# Substitutions in a nanobody designed against a DUF1828 protein

The target is a DUF1828 domain-containing protein from Anaerobutyricum hallii, and the sequence used may cover just one domain.

Target sequence: MRLEGETVLFTDDGYTLNPLYMTGLQLAPAQKKALDSILRQYGVTLNGNALETKSSIETFAQRKHLFLQAIMRVDAFLSDVCLMT

Starting nanobody (VHH, 124 residues): QVQLQESGGGLEQAGDSLRLSCAASGLGFSRYDYGWFRQAPGKEREFVAYINGGGFLKYYTNSVKGRFTISRDNAKNTVYLQMNSLKPEDTAVYYCARLSSGRDGYDEEYYDYWGQGTQVTVSS

The two are predicted to dock like this:
């Protein structure tokens, strides 16, 4: 019988993608694909504009670290998108 | 050093919404992480939600996912818990707490300052 640990949801509540939301910028299809690739690399999903990932208590520190790295990668991606305009 | 005061609790019907506030006194509010915990009658206090100082990293216990939202207003030195779609099992005393620097926020042992709590009662 398994006694699985509790899970937690990490989220930024849309903070990272907020610049796109506030300005109404639309990503081109290739940019959307690149964003999806970044998120998949870190096991992060989108819920609306919110970045999310789940963690067990046992994996908490690892998932927190990966989630913060994903945010930094998305920030860098958005900076590149803005520079191209 | 710092005092935390929760407010906004009350008696609600299932399906209702309620917003809790946690006013923090003292300096440096924006540098600290905060959490909400709750304790139902006859149960141990449990983690509900966490927000970091910058407001861009949050986490929630699974039972409140999609229903509760933690937020903060650094200009007002206040942390909030928006509780939507309330259920009878959300009935508890809700506590606001400040996390000790450099710790993970799911474990109540890492919180060094606590409010006195605000009662939330949800009837079916």
């Amino acid at each position: 019988m398994r006694l699985e640990g509790e899970t937690v949801l990490f989220t930024d509540d849309g903070y990272t993608l907020n610049p796109l939301y506030m300005t109404g910028l639309q990503l081109a299809p290739a940019q959307k694909k690149a964003l999806d690739s970044i998120l998949r690399q870190y096991g992060v999903t989108l819920n609306g504009n919110a970045l999310e990932t789940k963690s067990s208590i046992e994996t908490f520190a690892q998932r927190k670290h990966l989630f913060l790295q994903a945010i930094m990668r998305v920030d860098a991606f958005l900076s590149d998108v803005c520079l191209m305009t | 050093q710092v005092q935390l005061q929760e407010s906004g609790g009350g008696l609600e019907q299932a399906g209702d919404s309620l917003r809790l506030s946690c006013a923090a006194s003292g300096l440096g509010f924006s540098r600290y992480d905060y959490g909400w915990f709750r304790q139902a009658p006859g149960k141990e206090r449990e983690f509900v939600a966490y927000i970091n100082g910058g407001g861009f990293l949050k986490y929630y216990t699974n039972s409140v996912k999609g229903r509760f939202t933690i937020s903060r207003d650094n200009a007002k030195n206040t942390v909030y818990l928006q509780m939507n779609s309330l259920k009878p099992e959300d009935t508890a005393v809700y506590y606001c707490a400040r996390l000790s620097s450099g710790r993970d926020g799911y474990d109540e042992e890492y919180y060094d300052y606590w409010g006195q709590g605000t009662q939330v009662t949800v009837s079916s």

The site comprised a strand running from Thr7 to Thr11, the loop after it, and a helical face bearing Phe60, Lys64, Phe67 and Leu68. The nanobody's CDR2 and adjoining framework paired with the strand through backbone hydrogen bonds, while CDR3 lay by Phe60.

All structures and outcomes here are model predictions, untested by experiment. Numbering is sequential along each chain, not an antibody scheme. Substitutions are always in the binder, and the residues they contact are the target's. Each variant was compared with its parent, the best design up to that point.

## 1. G105Q

Gly105, in CDR3, had no steady contact with the target. The predicted effect of glutamine was negative. The variant had no reliable pose, and the contacts offered no explanation.

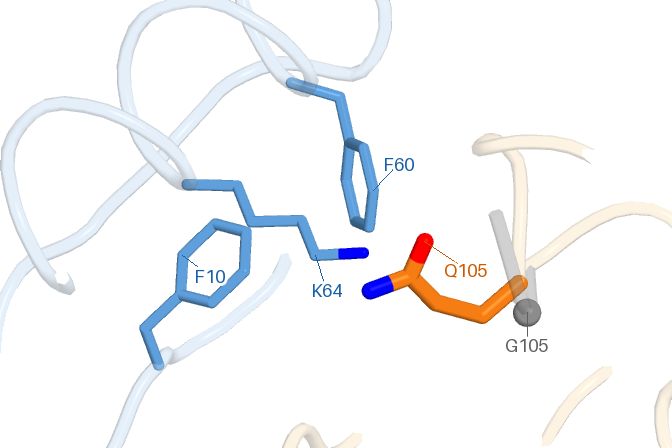
G105Q overlaid on the parent's pose near target Phe10, Phe60 and Lys64, with the old side chain gray, the new one orange and target residues blue. Here and below, any dashes link polar atoms that lie close in one sampled model; the discussion ignores those that don't recur across predictions.

## 2. L57M, Y59L and Y106N

In CDR2, Leu57 lay against Lys64, Phe67 and Leu68, and Tyr59 against Phe10 and Phe60. Tyr106, in CDR3, covered Ile57 and Phe60. Predicted binding was reduced. The complex could not be modelled with confidence, perhaps because both rings beside target Phe60 had gone.

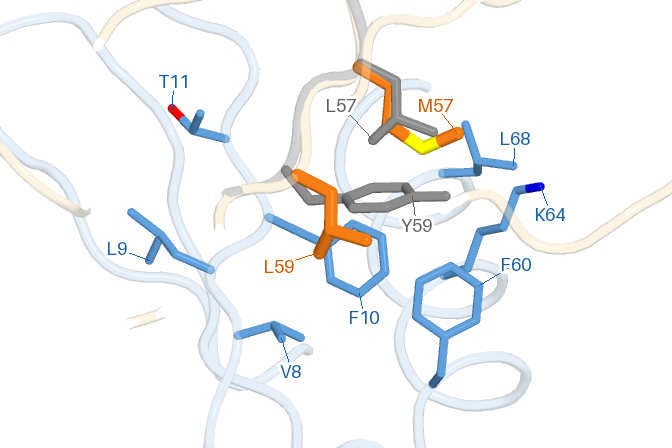
L57M and Y59L near target Phe10, Phe60, Lys64 and Leu68.

## 3. Y106N

Here only Tyr106, which touched Ile57 and Phe60, was replaced. This was a predicted loss, with no dependable pose. A short, polar asparagine probably could not cover those hydrophobic side chains.

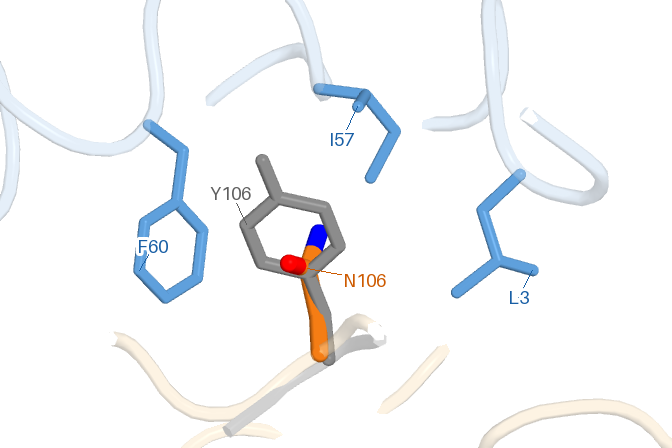
Y106N beside target Leu3, Ile57 and Phe60.

## 4. Y59I

Tyr59 rested on Phe10 and Phe60. With isoleucine, the modelled interaction became much stronger, and this variant became the parent.

Ile59 kept both contacts and added Val8, suggesting that a compact, branched side chain fitted better between strand and helix. Elsewhere, binder Tyr50 gained packing and a hydrogen bond with Lys64, and binder Phe56 reached Leu68. The hydrogen bond from binder Tyr60 to Asp13 and the salt bridge from binder Asp104 to Lys64 both disappeared, so neither seemed essential.

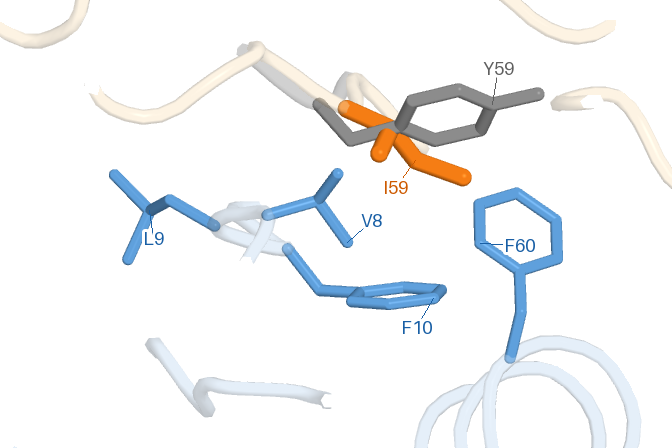
Y59I among target Val8, Leu9, Phe10 and Phe60.

## 5. F56L and Y106F

Phe56, in CDR2, contacted Tyr15, Leu68 and Ile71, while Tyr106 contacted Val8, Ile57 and Phe60. The pair produced a large predicted loss and no trustworthy pose. Both substitutions preserved hydrophobicity, so shape or the missing hydroxyl may have mattered.

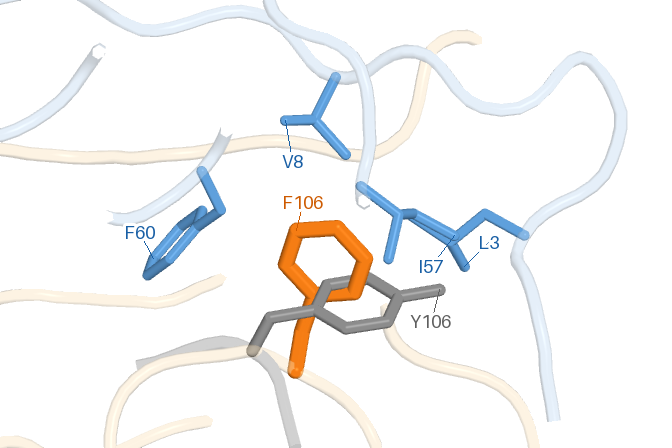
Y106F near target Val8, Ile57 and Phe60.

## 6. F56V

The ring of Phe56 spanned Tyr15, Leu68 and Ile71. Valine was predicted to be very harmful. No convincing pose emerged, probably because valine was too short to bridge that patch.

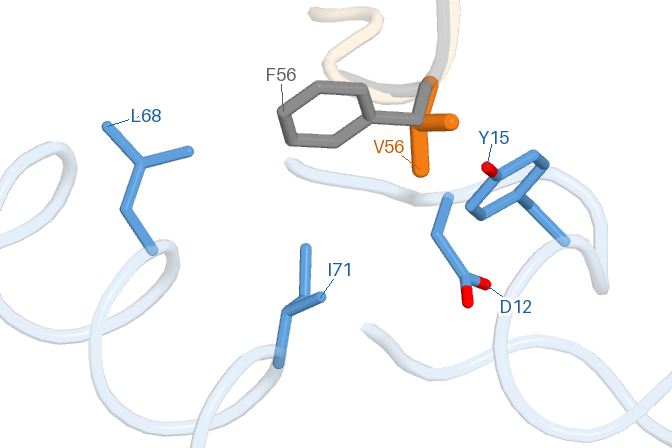
F56V overlaid on the parent's pose near target Tyr15, Leu68 and Ile71.

## 7. D104I

Asp104, in CDR3, sat against Phe60 and Ala61. Predicted binding fell sharply with isoleucine, and the pose became uncertain. The aspartate may have helped shape the loop, or its charge may have suited nearby target Lys64 even without a salt bridge.

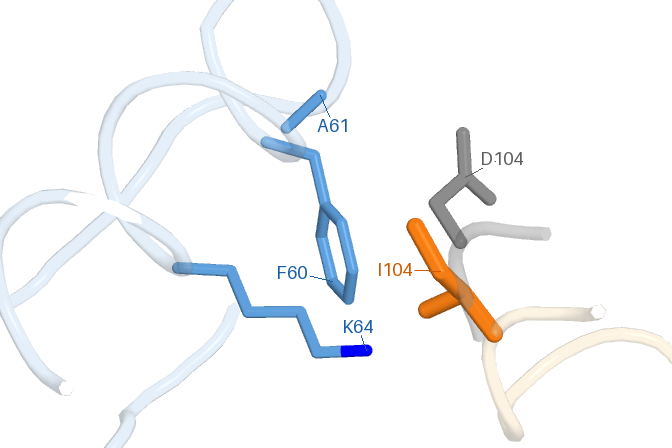
D104I beside target Phe60, Ala61 and Lys64.

## 8. K58S, D104W and Y106I

Lys58, in CDR2, made a backbone hydrogen bond with Thr11 and a salt bridge with Asp13. Asp104 touched Phe60 and Ala61, and Tyr106 touched Val8, Ile57 and Phe60. The predicted effect was strongly negative.

Ser58 kept only the backbone bond. Trp104 lay on Phe10, Phe60 and Lys64, and Ile106 on Met1, Leu3 and Phe60. Binder Tyr60 regained its bond to Asp13, but binder Tyr50 lost Lys64 and binder Phe56 lost Leu68. The new packing apparently did not make up for what it displaced.

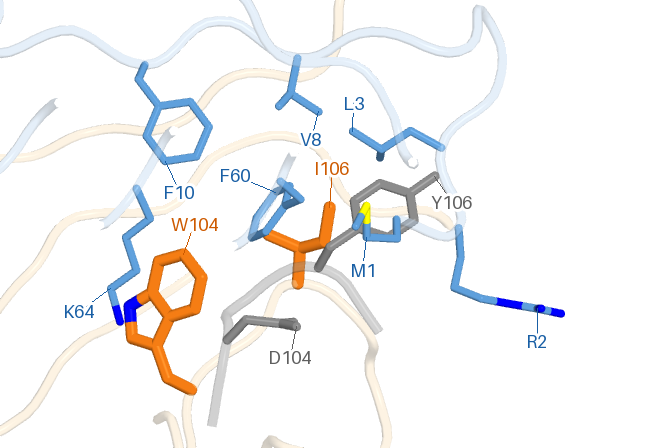
Y106I and D104W near target Met1, Leu3, Phe10, Phe60 and Lys64.

## 9. F56V, G105Y and Y106M

Phe56 met Tyr15, Leu68 and Ile71, Gly105 grazed Phe60 and Lys64, and Tyr106 met Val8, Ile57 and Phe60. The modelled interaction became much weaker, without a reliable pose. F56V had done this alone, so little could be learned about the other two.

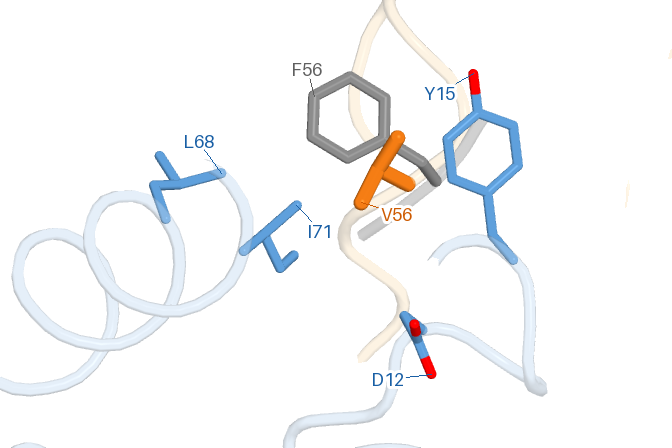
F56V overlaid on the parent's pose by target Asp12, Tyr15, Leu68 and Ile71.

## 10. F56N, I59D and R103W

Phe56 covered Tyr15, Leu68 and Ile71, and Ile59 covered Val8, Phe10 and Phe60. Arg103, in CDR3, only brushed Lys64. A large predicted loss followed, and the nanobody could not be placed confidently. Putting an amide and a charge against hydrophobic patches was a likely cause.

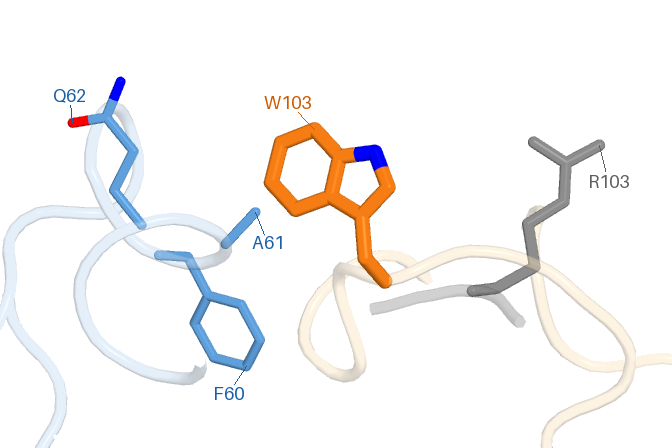
R103W overlaid on the parent's pose near target Phe60, Ala61 and Gln62.

## 11. Y106Q

Tyr106 lay across Val8, Ile57 and Phe60. Glutamine greatly reduced predicted binding. It retained only Phe60, and binder Tyr50 stopped packing against Lys64. As with asparagine, an amide seemed a poor replacement for a broad ring.

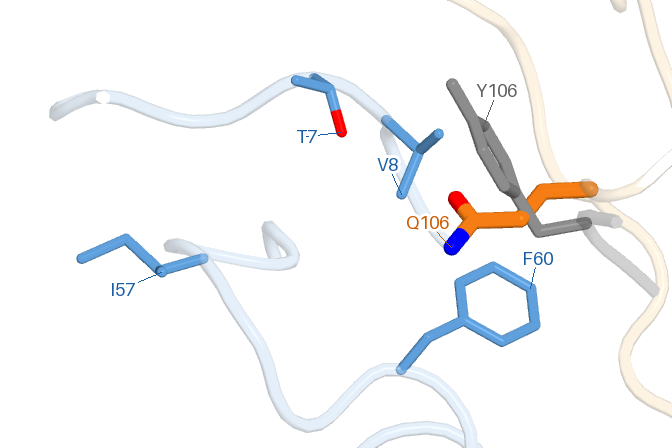
Y106Q near target Val8, Ile57 and Phe60.

## 12. F56Y and Y106M

Phe56 touched Tyr15, Leu68 and Ile71, and Tyr106 touched Val8, Ile57 and Phe60. Together, the substitutions were predicted to be very harmful.

Met106 kept the same partners, but Tyr56 lost Ile71, and binder Tyr50 let go of Lys64. These modest changes did not fully explain so large an effect.

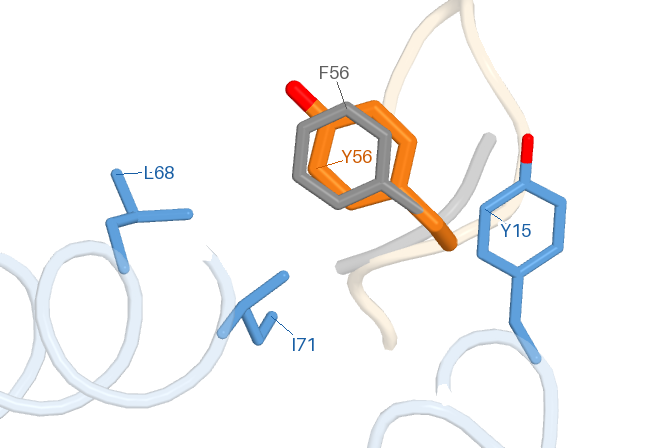
F56Y beside target Tyr15, Leu68 and Ile71.

## 13. G55Q, L57M and G105Q

Gly55, in CDR2, had no steady partner, Leu57 contacted Lys64, Phe67 and Leu68, and Gly105 skimmed Phe60 and Lys64. The result was a predicted gain, and all three were carried forward.

Gln55 lightly touched Asp12 and Tyr15. Met57 added Phe10 to the leucine's contacts, plausibly through its longer reach. Gln105 packed against Phe60 and hydrogen-bonded to Lys64, while binder Tyr50 lost Lys64 and binder Asp104 loosened from Phe60. Binder Asn62 gained packing on Thr7. No substitution could be credited individually. G105Q had been unfavorable alone in the starting design, so either its context mattered or the others outweighed it.

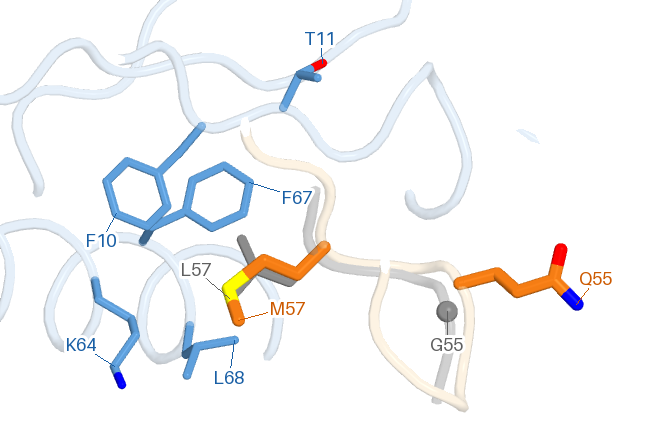
L57M and G55Q with target Phe10, Thr11, Lys64, Phe67 and Leu68.

## 14. K58Y and G102S

Lys58 had its backbone bond to Thr11 and salt bridge to Asp13, while Gly102, in CDR3, made no lasting contact. Predicted binding improved, making this the new parent.

Tyr58 kept the backbone bond and lay along Thr11, Asp12 and Asp13, and Ser102 just reached Lys64. Broader packing may have outweighed the lost salt bridge, although the two substitutions were never separated.

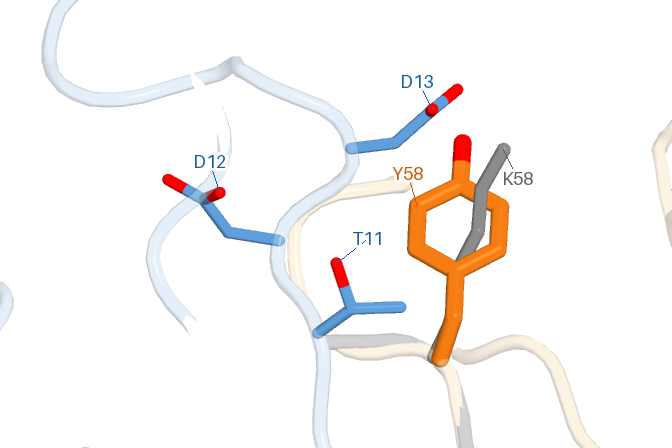
K58Y against target Thr11, Asp12 and Asp13.

## 15. F56L and Y58Q

Phe56 now rested on Tyr15 and Leu68, and Tyr58 on Thr11, Asp12 and Asp13. The predicted effect was strongly negative, with no credible pose. Removing both rings probably left CDR2 too little surface against the target's loop and helix.

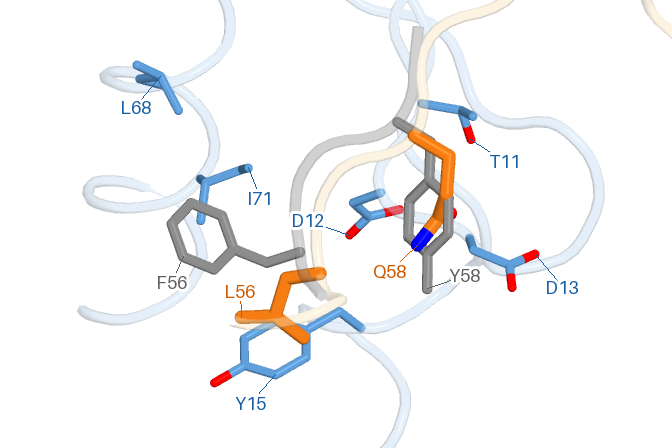
F56L and Y58Q overlaid on the parent's pose near target Thr11, Asp13, Tyr15 and Leu68.

## 16. Y58K, I59Y and Q105G

These substitutions restored three starting residues. Tyr58 had covered Thr11 through Asp13, Ile59 had touched Val8, Phe10 and Phe60, and Gln105 had engaged Phe60 and Lys64. The modelled interaction weakened greatly.

Lys58 recovered the Asp13 salt bridge, and Gly105 lost steady contact. Binder Thr61 gained a hydrogen bond to Glu6, and binder Asp104 packed against Phe60 again. Tyr59 touched the same residues as isoleucine, Val8 included, so isoleucine's earlier advantage probably reflected fit more than simply reaching Val8.

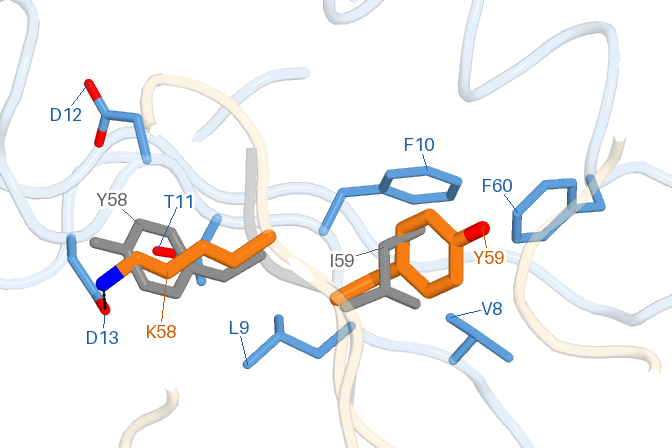
Y58K and I59Y near target Val8, Phe10, Thr11, Asp13 and Phe60.

## 17. M57D

Met57 nestled among Phe10, Lys64, Phe67 and Leu68. Aspartate brought a large predicted loss and left the pose unresolved. Burying a carboxylate there probably cost more than any attraction to Lys64 could repay.

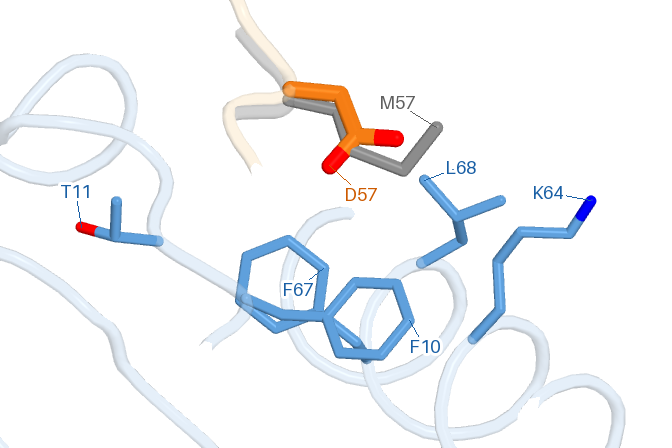
M57D overlaid on the parent's pose among target Phe10, Lys64, Phe67 and Leu68.

## 18. F56Y, I59L and R103S

Phe56 contacted Tyr15 and Leu68, Ile59 contacted Val8, Phe10 and Phe60, and Arg103 grazed Phe60 and Lys64. The combination was predicted to be harmful.

Tyr56 kept both partners, and Ser103 made a backbone hydrogen bond to Lys64. However, Leu59 missed Val8, and binder Gln105 no longer packed against Phe60. Looser packing in that region was a plausible cause.

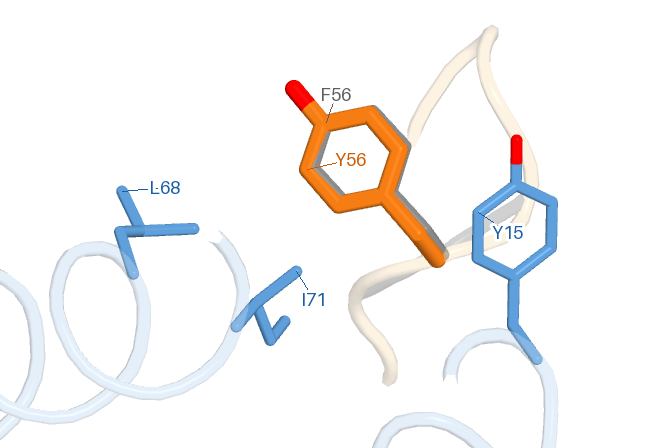
F56Y near target Tyr15, Leu68 and Ile71.

## 19. Y58M, D104L and Y106I

Tyr58 lay along Thr11 through Asp13, Asp104 only brushed Phe60, and Tyr106 covered Ile57 and Phe60. Predicted binding was greatly reduced.

Met58 kept the tyrosine's contacts, and Leu104 packed against Phe60 and Lys64, but Ile106 lost Ile57. Binder Phe56 also lost Leu68, and binder Met57 lost Lys64. As in variant 8, changes in CDR3 may have shifted CDR2 against the helix.

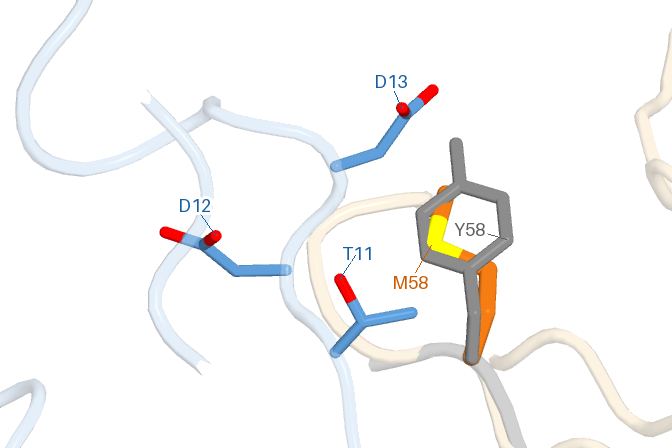
Y58M beside target Thr11, Asp12 and Asp13.

## What the predictions favor at this site

The best design was variant 14, carrying G55Q, L57M, K58Y, Y59I, G102S and G105Q. Its predicted binding was much better than that of the starting design, and its interface was modelled with confidence.

Final sequence: QVQLQESGGGLEQAGDSLRLSCAASGLGFSRYDYGWFRQAPGKEREFVAYINGGQFMYIYTNSVKGRFTISRDNAKNTVYLQMNSLKPEDTAVYYCARLSSSRDQYDEEYYDYWGQGTQVTVSS

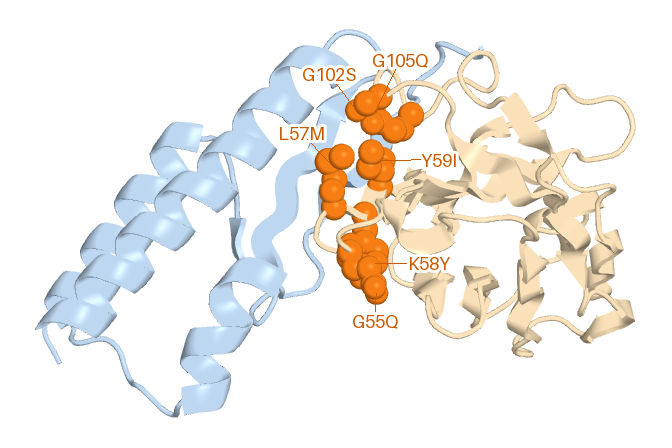
The final complex, with the target pale blue, the binder pale orange and the side chains that differ from the start shown as orange spheres.

The predictions favored a binder that paired with the target's strand, with backbone bonds from binder positions 58, 60 and 62 to Thr11, Leu9 and Thr7, and that filled the adjacent hydrophobic surface. Isoleucine at binder position 59, against Val8, Phe10 and Phe60, gave the clearest predicted gain. Position 56 suited phenylalanine over Tyr15 and Leu68, position 57 a nonpolar chain such as methionine against Phe67 and its neighbors, and position 106 tyrosine over Ile57 and Phe60. Tyr58 along the target's acidic loop and Gln105 at Lys64 were supported only in combination with other substitutions.

The predictions argued against shrinking binder Phe56, putting a charge at 57 or probably 59, replacing Tyr106 with an amide, or making Asp104 hydrophobic. Overall, they favored well-fitted packing, even where a salt bridge was given up for it.